# Editing a minibinder against a HIT domain-containing protein

The starting design is a 78-residue minibinder that lays its second and third helices against a HIT domain-containing protein from Gammaproteobacteria. Nothing here is tested in the lab: every structure and every change in binding is computed.

Target sequence: MFLLDERLNNDSIIVGDFPLCRLLLKNDKNYPWFILVPRREGVTEIFNLSSEDQQQLLVEMSVFSELLKTLFKADKMNIGALGNMVSQLHIHVIARVKTDVTWPQSVWDKLPAKPYANHEIEVIKEQLKSVMPTDFLFK

Starting design: SAFDLSPETAEVHARIFEVFVKNGMSALTAEVLAEKGTLDPEARRRFLAIVEERARENGNTEPPETLRALFAELDRLQ

The two are predicted to dock like this:
Amino acid sequence: MFLLDERLNNDSIIVGDFPLCRLLLKNDKNYPWFILVPRREGVTEIFNLSSEDQQQLLVEMSVFSELLKTLFKADKMNIGALGNMVSQLHIHVIARVKTDVTWPQSVWDKLPAKPYANHEIEVIKEQLKSVMPTDFLFK
Amino acid sequence: SAFDLSPETAEVHARIFEVFVKNGMSALTAEVLAEKGTLDPEARRRFLAIVEERARENGNTEPPETLRALFAELDRLQ
């Protein structure tokens, strides 16, 4: 049974599900910062996934990253998996612009999280609805 | 699914895919957007805006008017 890690759940807003990954919005409006979590039990590393799931993960990462770059007019996408605190496999997908508060540095441990207001979350969800694939299920 | 499309709709879908690819989207993303635009009329306006923005930035080979005409053809077929 897949269970989302409690820390990921507490720090994020659930957006919906791709065929493999749950999509989270990290509750930090300093950046358009999303997290993909493969819905597989006991997975802590990419190589723990089946070959088919690794291919599906790459498709979901690649397509979603390109949609975000277009939607948020990003100068670069940052993608990473850092599991030292939360071991459940989760892939950060972050839209970066040259004017964001920490450019060109990584976002890790630079600023305290700045939470979204509820209406700001709804705006983001509405933007995503216009571009997300037909097999993405909003929650 | 795309498999169930009429021949006329399938032809328009394939041309929409080509528009996205010619405007610089990866084949994977173009496939996703073409399916969404074929099946979901509400998405079509946003996709026109995306293509218009890319054409403005790059002066690309496939103008946004082509996509607009293809979506208009879908509206007539559906």

The binder's S26, in a loop, and T29, in helix 2, hydrogen-bond to target E66. Further along helix 2, V32 and L33 meet target V63, L67 and P133, K36 hydrogen-bonds to the backbone of target K129 and M132, and L39 rests on target T134. In helix 3, R46 and F47 lie against target S130 and V131, I50 and R54 meet target T70, and E53 forms a salt bridge with target K73.

Each variant is compared with the parent, the best design up to that point.

## A to Y at position 43

Does A to Y at position 43 favour or disfavour binding?

Prediction: It disfavours binding. The parent's A43, in helix 3, just grazes target S130, and the variant cannot be placed reliably on the target. A tyrosine ring may need more room than this spot offers.

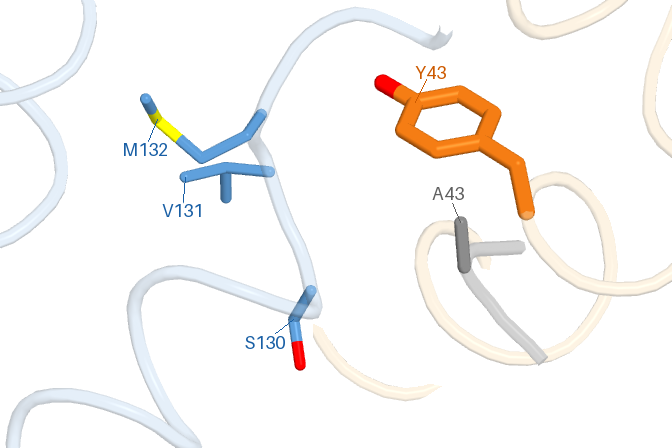
A to Y at position 43 near target S130, V131 and M132, with the old side chain gray, the new one orange and target residues blue. In every panel, a dashed line is a polar contact in that particular model; the text follows the consensus of the predictions, so the two can differ.

## K to R at position 36 and I to E at position 50

Do these edits weaken the interaction?

Prediction: Yes, greatly. The parent's K36 bonds to the target backbone and I50 packs against target T70, but the variant's binding mode is uncertain. Arginine changes the hydrogen-bonding geometry and glutamate puts charge into a packing contact, so either could be responsible.

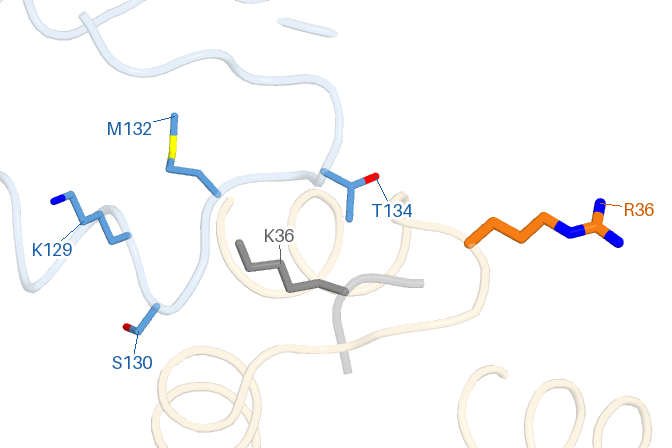
K to R at position 36, overlaid on the parent's pose, near target K129, S130, M132 and T134.

## L to F at position 28

What's the likely effect of L to F at position 28?

Prediction: Likely a large loss in binding. L28, in helix 2, brushes target V59 and V63, and with phenylalanine no dependable pose emerges. Those valines invite a hydrophobic partner, but perhaps not a broad, rigid ring.

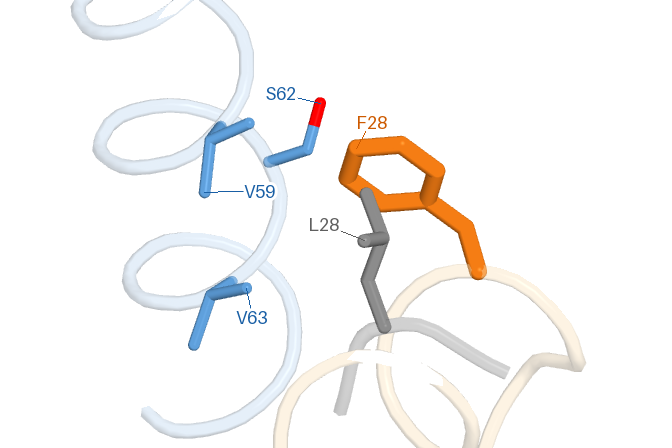
L to F at position 28 near target V59, S62 and V63.

## R to K at position 15

Is the variant with R to K at position 15 the better binder?

Prediction: Yes, it is predicted better, and it becomes the parent. Neither side chain keeps steady contact with the target from this helix 1 position. Elsewhere, the binder's M25 now packs against target T70, so the effect may be indirect.

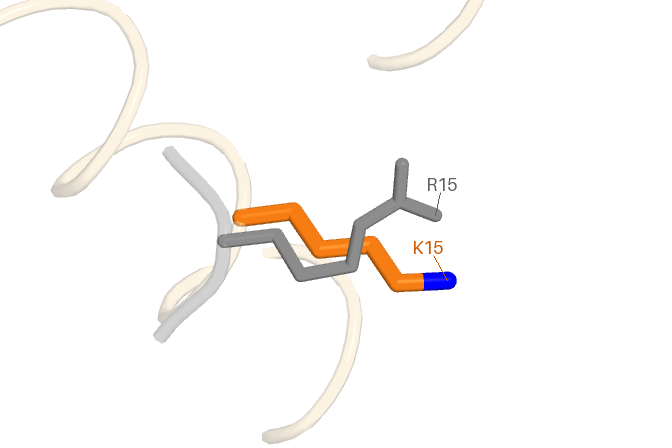
R to K at position 15, with no target residue close enough to draw.

## A to L at position 43 and R to K at position 46

Suppose both edits were present. Would this be a poorer binder?

Prediction: Yes, a much poorer one. Both parent residues face target S130, and the variant has no trustworthy pose. Leucine may crowd position 43, as suggested for tyrosine, though its effect cannot be separated from the lysine's.

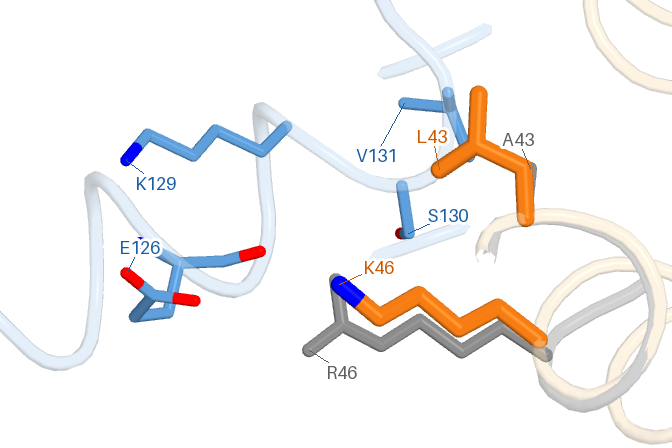
A to L at position 43 and R to K at position 46, overlaid on the parent's pose, near target E126, K129, S130 and V131.

## E to K at position 53

Does E to K at position 53 favour or disfavour binding?

Prediction: It strongly disfavours binding. The parent's E53 pairs with target K73, whereas the variant finds no convincing fit. Reversing the charge probably turns that attraction into repulsion.

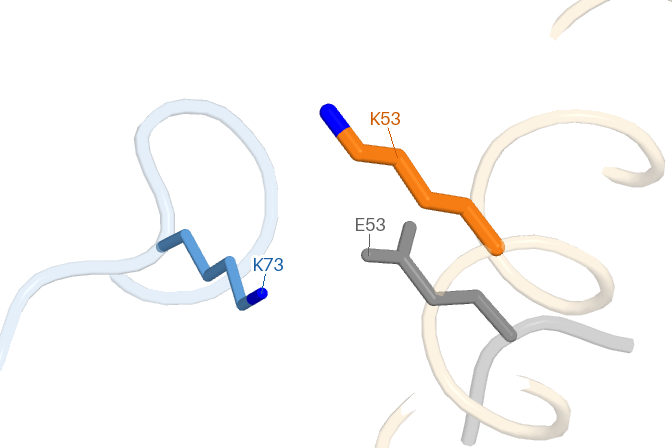
E to K at position 53 near target K73.

## K to Y at position 36 and L to F at position 39

Do these edits weaken the interaction?

Prediction: Yes, severely. In the parent, K36 reaches the backbone of target K129 and M132, and L39 skims target T134. The variant cannot be positioned with confidence. Losing the lysine's amine is a plausible cause, as is the added aromatic bulk on helix 2.

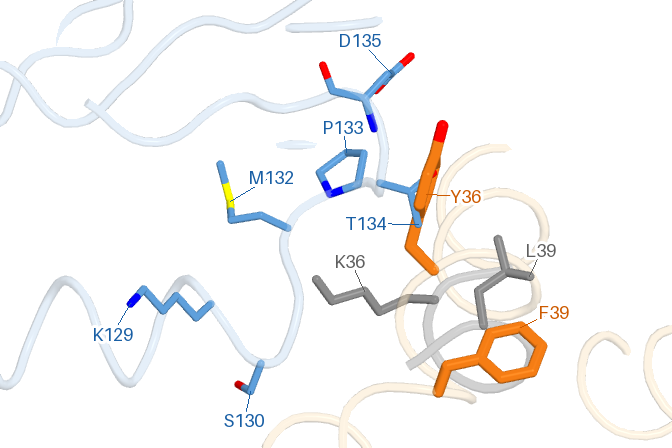
K to Y at position 36 and L to F at position 39, overlaid on the parent's pose, near target K129, M132 and T134.

## K to L at position 36 and F to Y at position 47

What's the likely effect of these two edits?

Prediction: Likely a large loss in binding, with the pose unresolved. Leucine's side chain cannot make the hydrogen bonds of K36. Tyrosine adds a hydroxyl where F47 lies against target S130 and V131, which could also carry a cost.

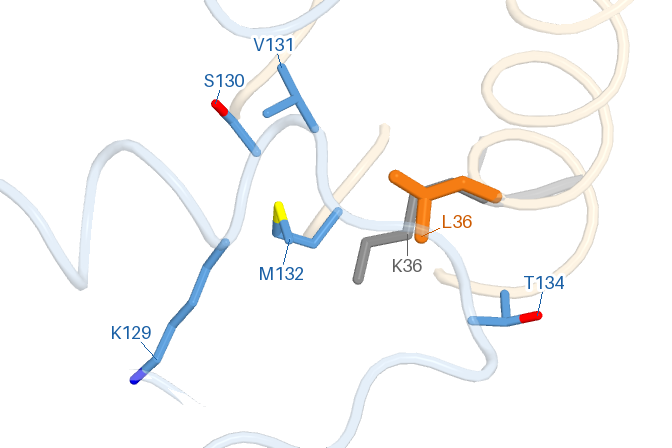
K to L at position 36 near target K129, S130, V131, M132 and T134.

## G to Q at position 24

Is the variant with G to Q at position 24 the better binder?

Prediction: No, it is predicted far worse, and its placement is uncertain. G24 has only a glancing contact with target E66. Glycine allows backbone angles that other residues resist, so it may shape the loop that presents the binder's S26.

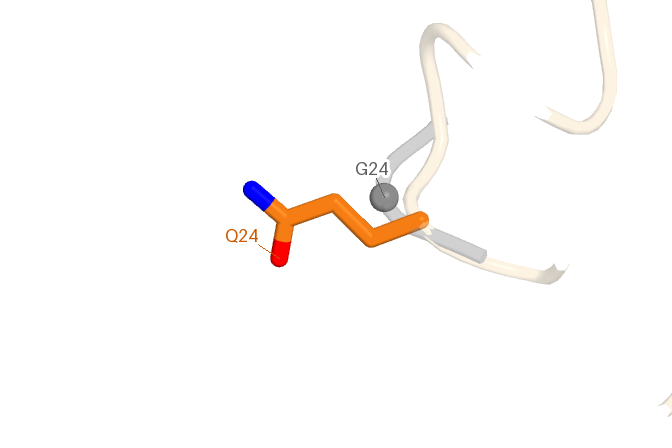
G to Q at position 24, overlaid on the parent's pose, with no target residue close enough to draw.

## M to R at position 25 and P to A at position 63

Suppose both edits were present. Would this be a poorer binder?

Prediction: Yes, a far poorer one, without a reliable pose. The parent's M25 packs against target T70, while its P63 makes no lasting target contact. Both sit in loops, and either a new charge or the loss of proline's rigidity could be to blame.

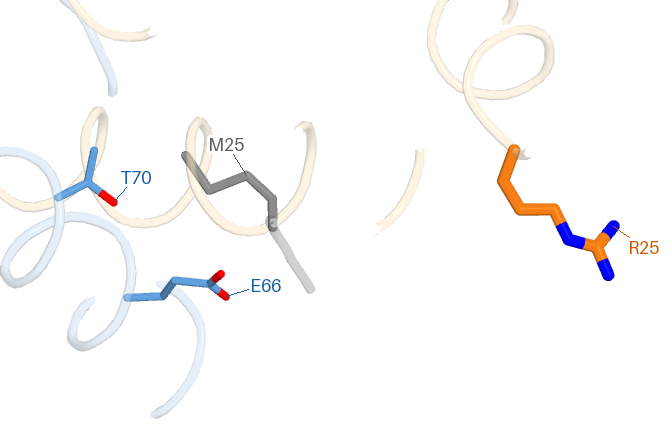
M to R at position 25, overlaid on the parent's pose, near target E66 and T70.

## E to Y at position 53

Does E to Y at position 53 favour or disfavour binding?

Prediction: It disfavours binding. Tyrosine trades the salt bridge to target K73 for packing against target T70 and K73. The binder's R54 also gains a salt bridge to target E66 and packs on T70, yet these additions apparently do not repay the lost charge pair.

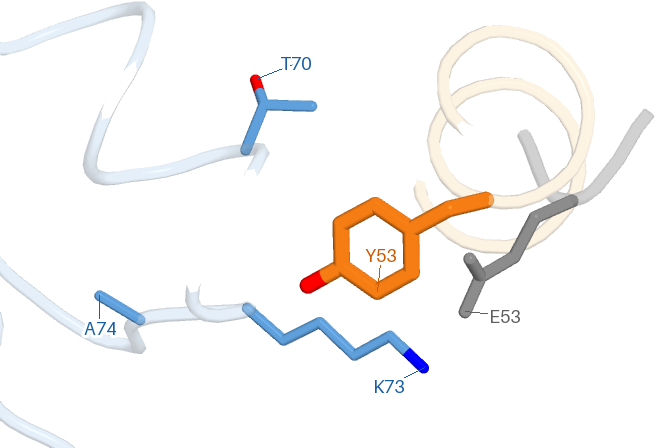
E to Y at position 53 near target T70, K73 and A74.

## E to N at position 35 and E to W at position 53

Do these edits weaken the interaction?

Prediction: Yes, by a wide margin, and no clear pose remains. The parent's E35, in helix 2, hydrogen-bonds to target T134, which the shorter asparagine may not reach. Tryptophan removes the acid facing target K73, and either change could matter.

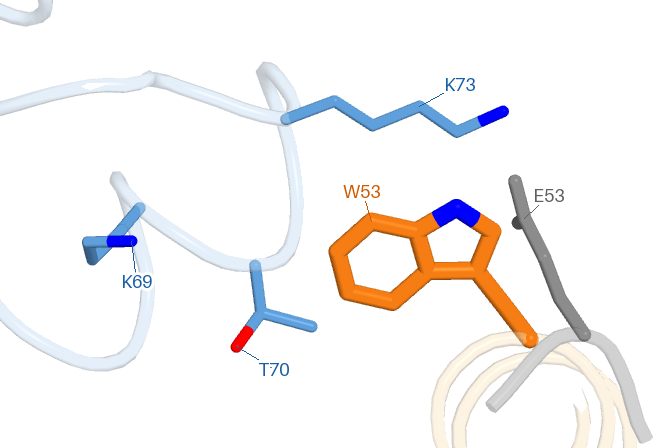
E to W at position 53 near target K69, T70 and K73.

## R to V at position 46 and E to D at position 53

What's the likely effect of these two edits?

Prediction: Likely a gain in binding, and both edits carry forward. V46 packs against target S130 as arginine does, and D53 keeps the salt bridge to target K73. Shorter side chains may make the same contacts with less flexibility to lose, but neither edit can be credited alone.

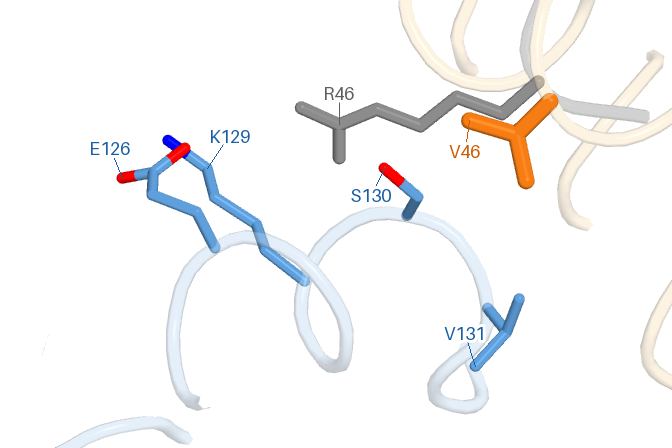
R to V at position 46 near target E126, K129, S130 and V131.

## F to L at position 47 and R to K at position 54

Is the variant with both edits the better binder?

Prediction: Yes, it is predicted better, and it becomes the parent. L47 only grazes target S130 and V131, where phenylalanine packs against V131, and K54 lacks arginine's hydrogen bond to target T70. The binder's M25 also leaves T70, while its L33 now meets target V131 and its A43 packs against target S130. The smaller side chains together may let the helices settle more snugly.

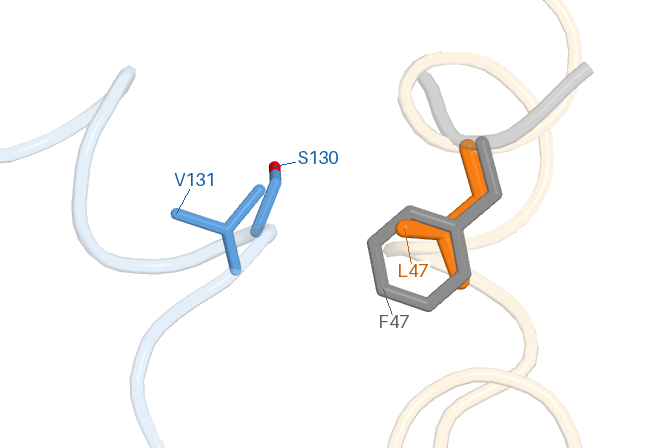
F to L at position 47 near target S130 and V131.

## V to M at position 51 and N to D at position 60

Suppose both edits were present. Would this be a poorer binder?

Prediction: No, about as good as before, and the parent stays. Position 51, in helix 3, and position 60, in a loop, make no steady target contact before or after the edits.

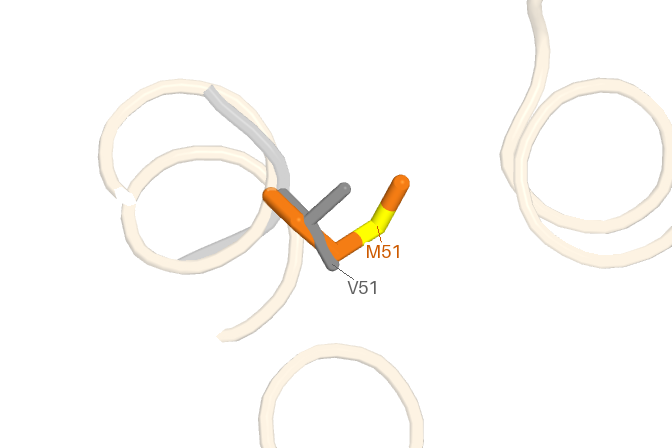
V to M at position 51, with no target residue close enough to draw.

## A to K at position 43

Does A to K at position 43 favour or disfavour binding?

Prediction: It disfavours binding. Lysine packs against target S130 as alanine does, and the binder's L28 and K36 gain contacts with target V63 and V131, respectively. The contacts do not explain the loss, though it fits a preference for a small residue here.

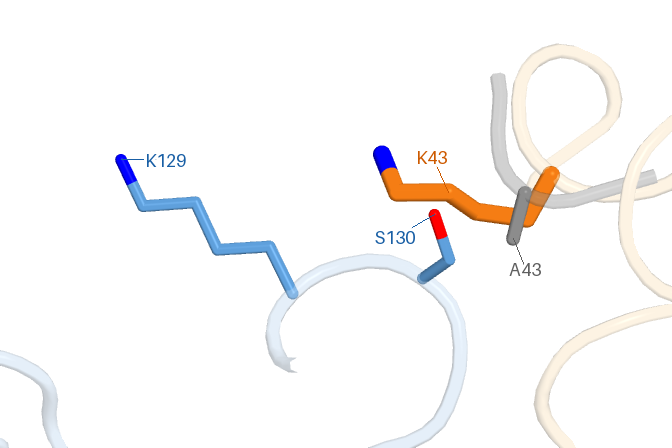
A to K at position 43 near target K129 and S130.

## T to E at position 9

Does T to E at position 9 weaken the interaction?

Prediction: No, the interaction is essentially unaffected, and the edit is not kept. Neither residue engages the target from this part of helix 1, so the new charge probably has little to act on.

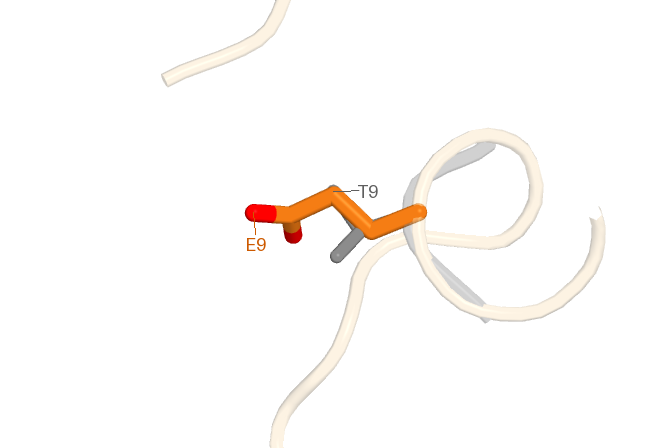
T to E at position 9, with no target residue close enough to draw.

## A to R at position 14 and T to V at position 38

What's the likely effect of these two edits?

Prediction: Likely no real change, so the parent stays. Position 14, in helix 1, and position 38, in helix 2, have no regular target contact in either design.

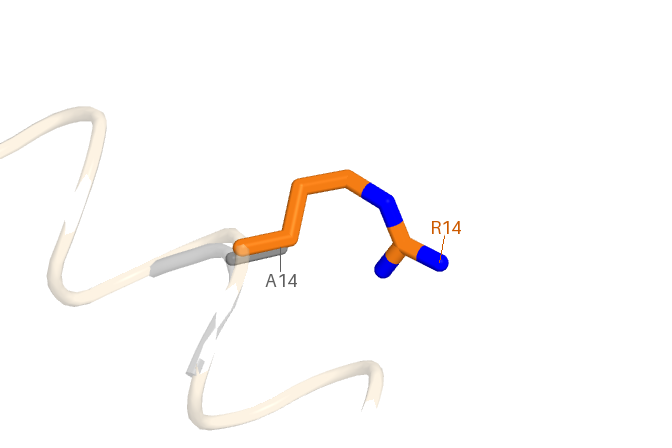
A to R at position 14, with no target residue close enough to draw.

## L to Q at position 28 and K to P at position 36

Is the variant with both edits the better binder?

Prediction: No, it is predicted far worse, with no credible pose. Glutamine puts a polar group where L28 brushes target V63. Proline removes the amine that K36 offers the target backbone and may also kink helix 2.

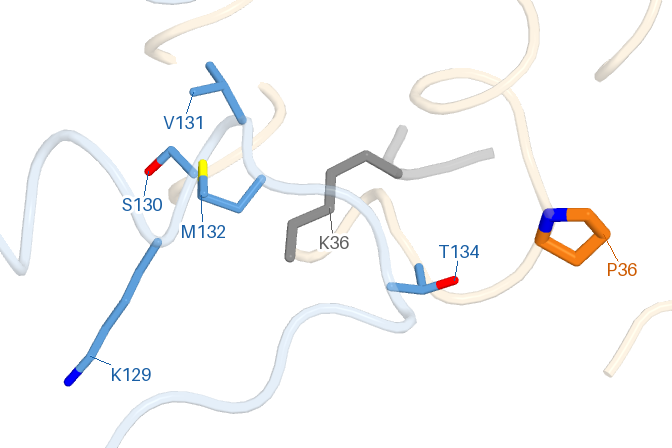
K to P at position 36, overlaid on the parent's pose, near target K129, S130, V131, M132 and T134.

## What this target wants from a binder

The best design carries R to K at position 15, R to V at position 46, F to L at position 47, E to D at position 53 and R to K at position 54. It is predicted to bind far better than the start, with a confidently modelled interface.

Final design: SAFDLSPETAEVHAKIFEVFVKNGMSALTAEVLAEKGTLDPEARRVLLAIVEDKARENGNTEPPETLRALFAELDRLQ

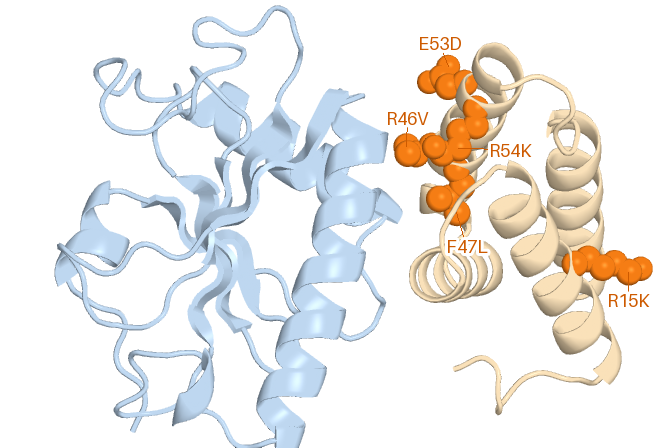
The final complex, with the target pale blue, the binder pale orange and side chains that differ from the start as orange spheres.

The predictions favour an acid at binder position 53, facing target K73, over a positive or aromatic residue. They also favour keeping K36 for the backbone of target K129 and M132, although every replacement comes paired with another edit. The remaining hydrogen bonds run from S26 and T29 to target E66, and from E35 to target T134.

Nonpolar side chains supply most of the packing: M25 on target E66, V32 on target P133, L33 on target L67 and V131, A43 and V46 on target S130, and I50 on target T70. The modelled fit does best with alanine at 43, glycine at 24 and leucine at 28, and every variant that introduces an aromatic side chain ranks lower. The predictions thus favour compact side chains around preserved polar contacts, and warn against adding bulk simply to touch more of the target.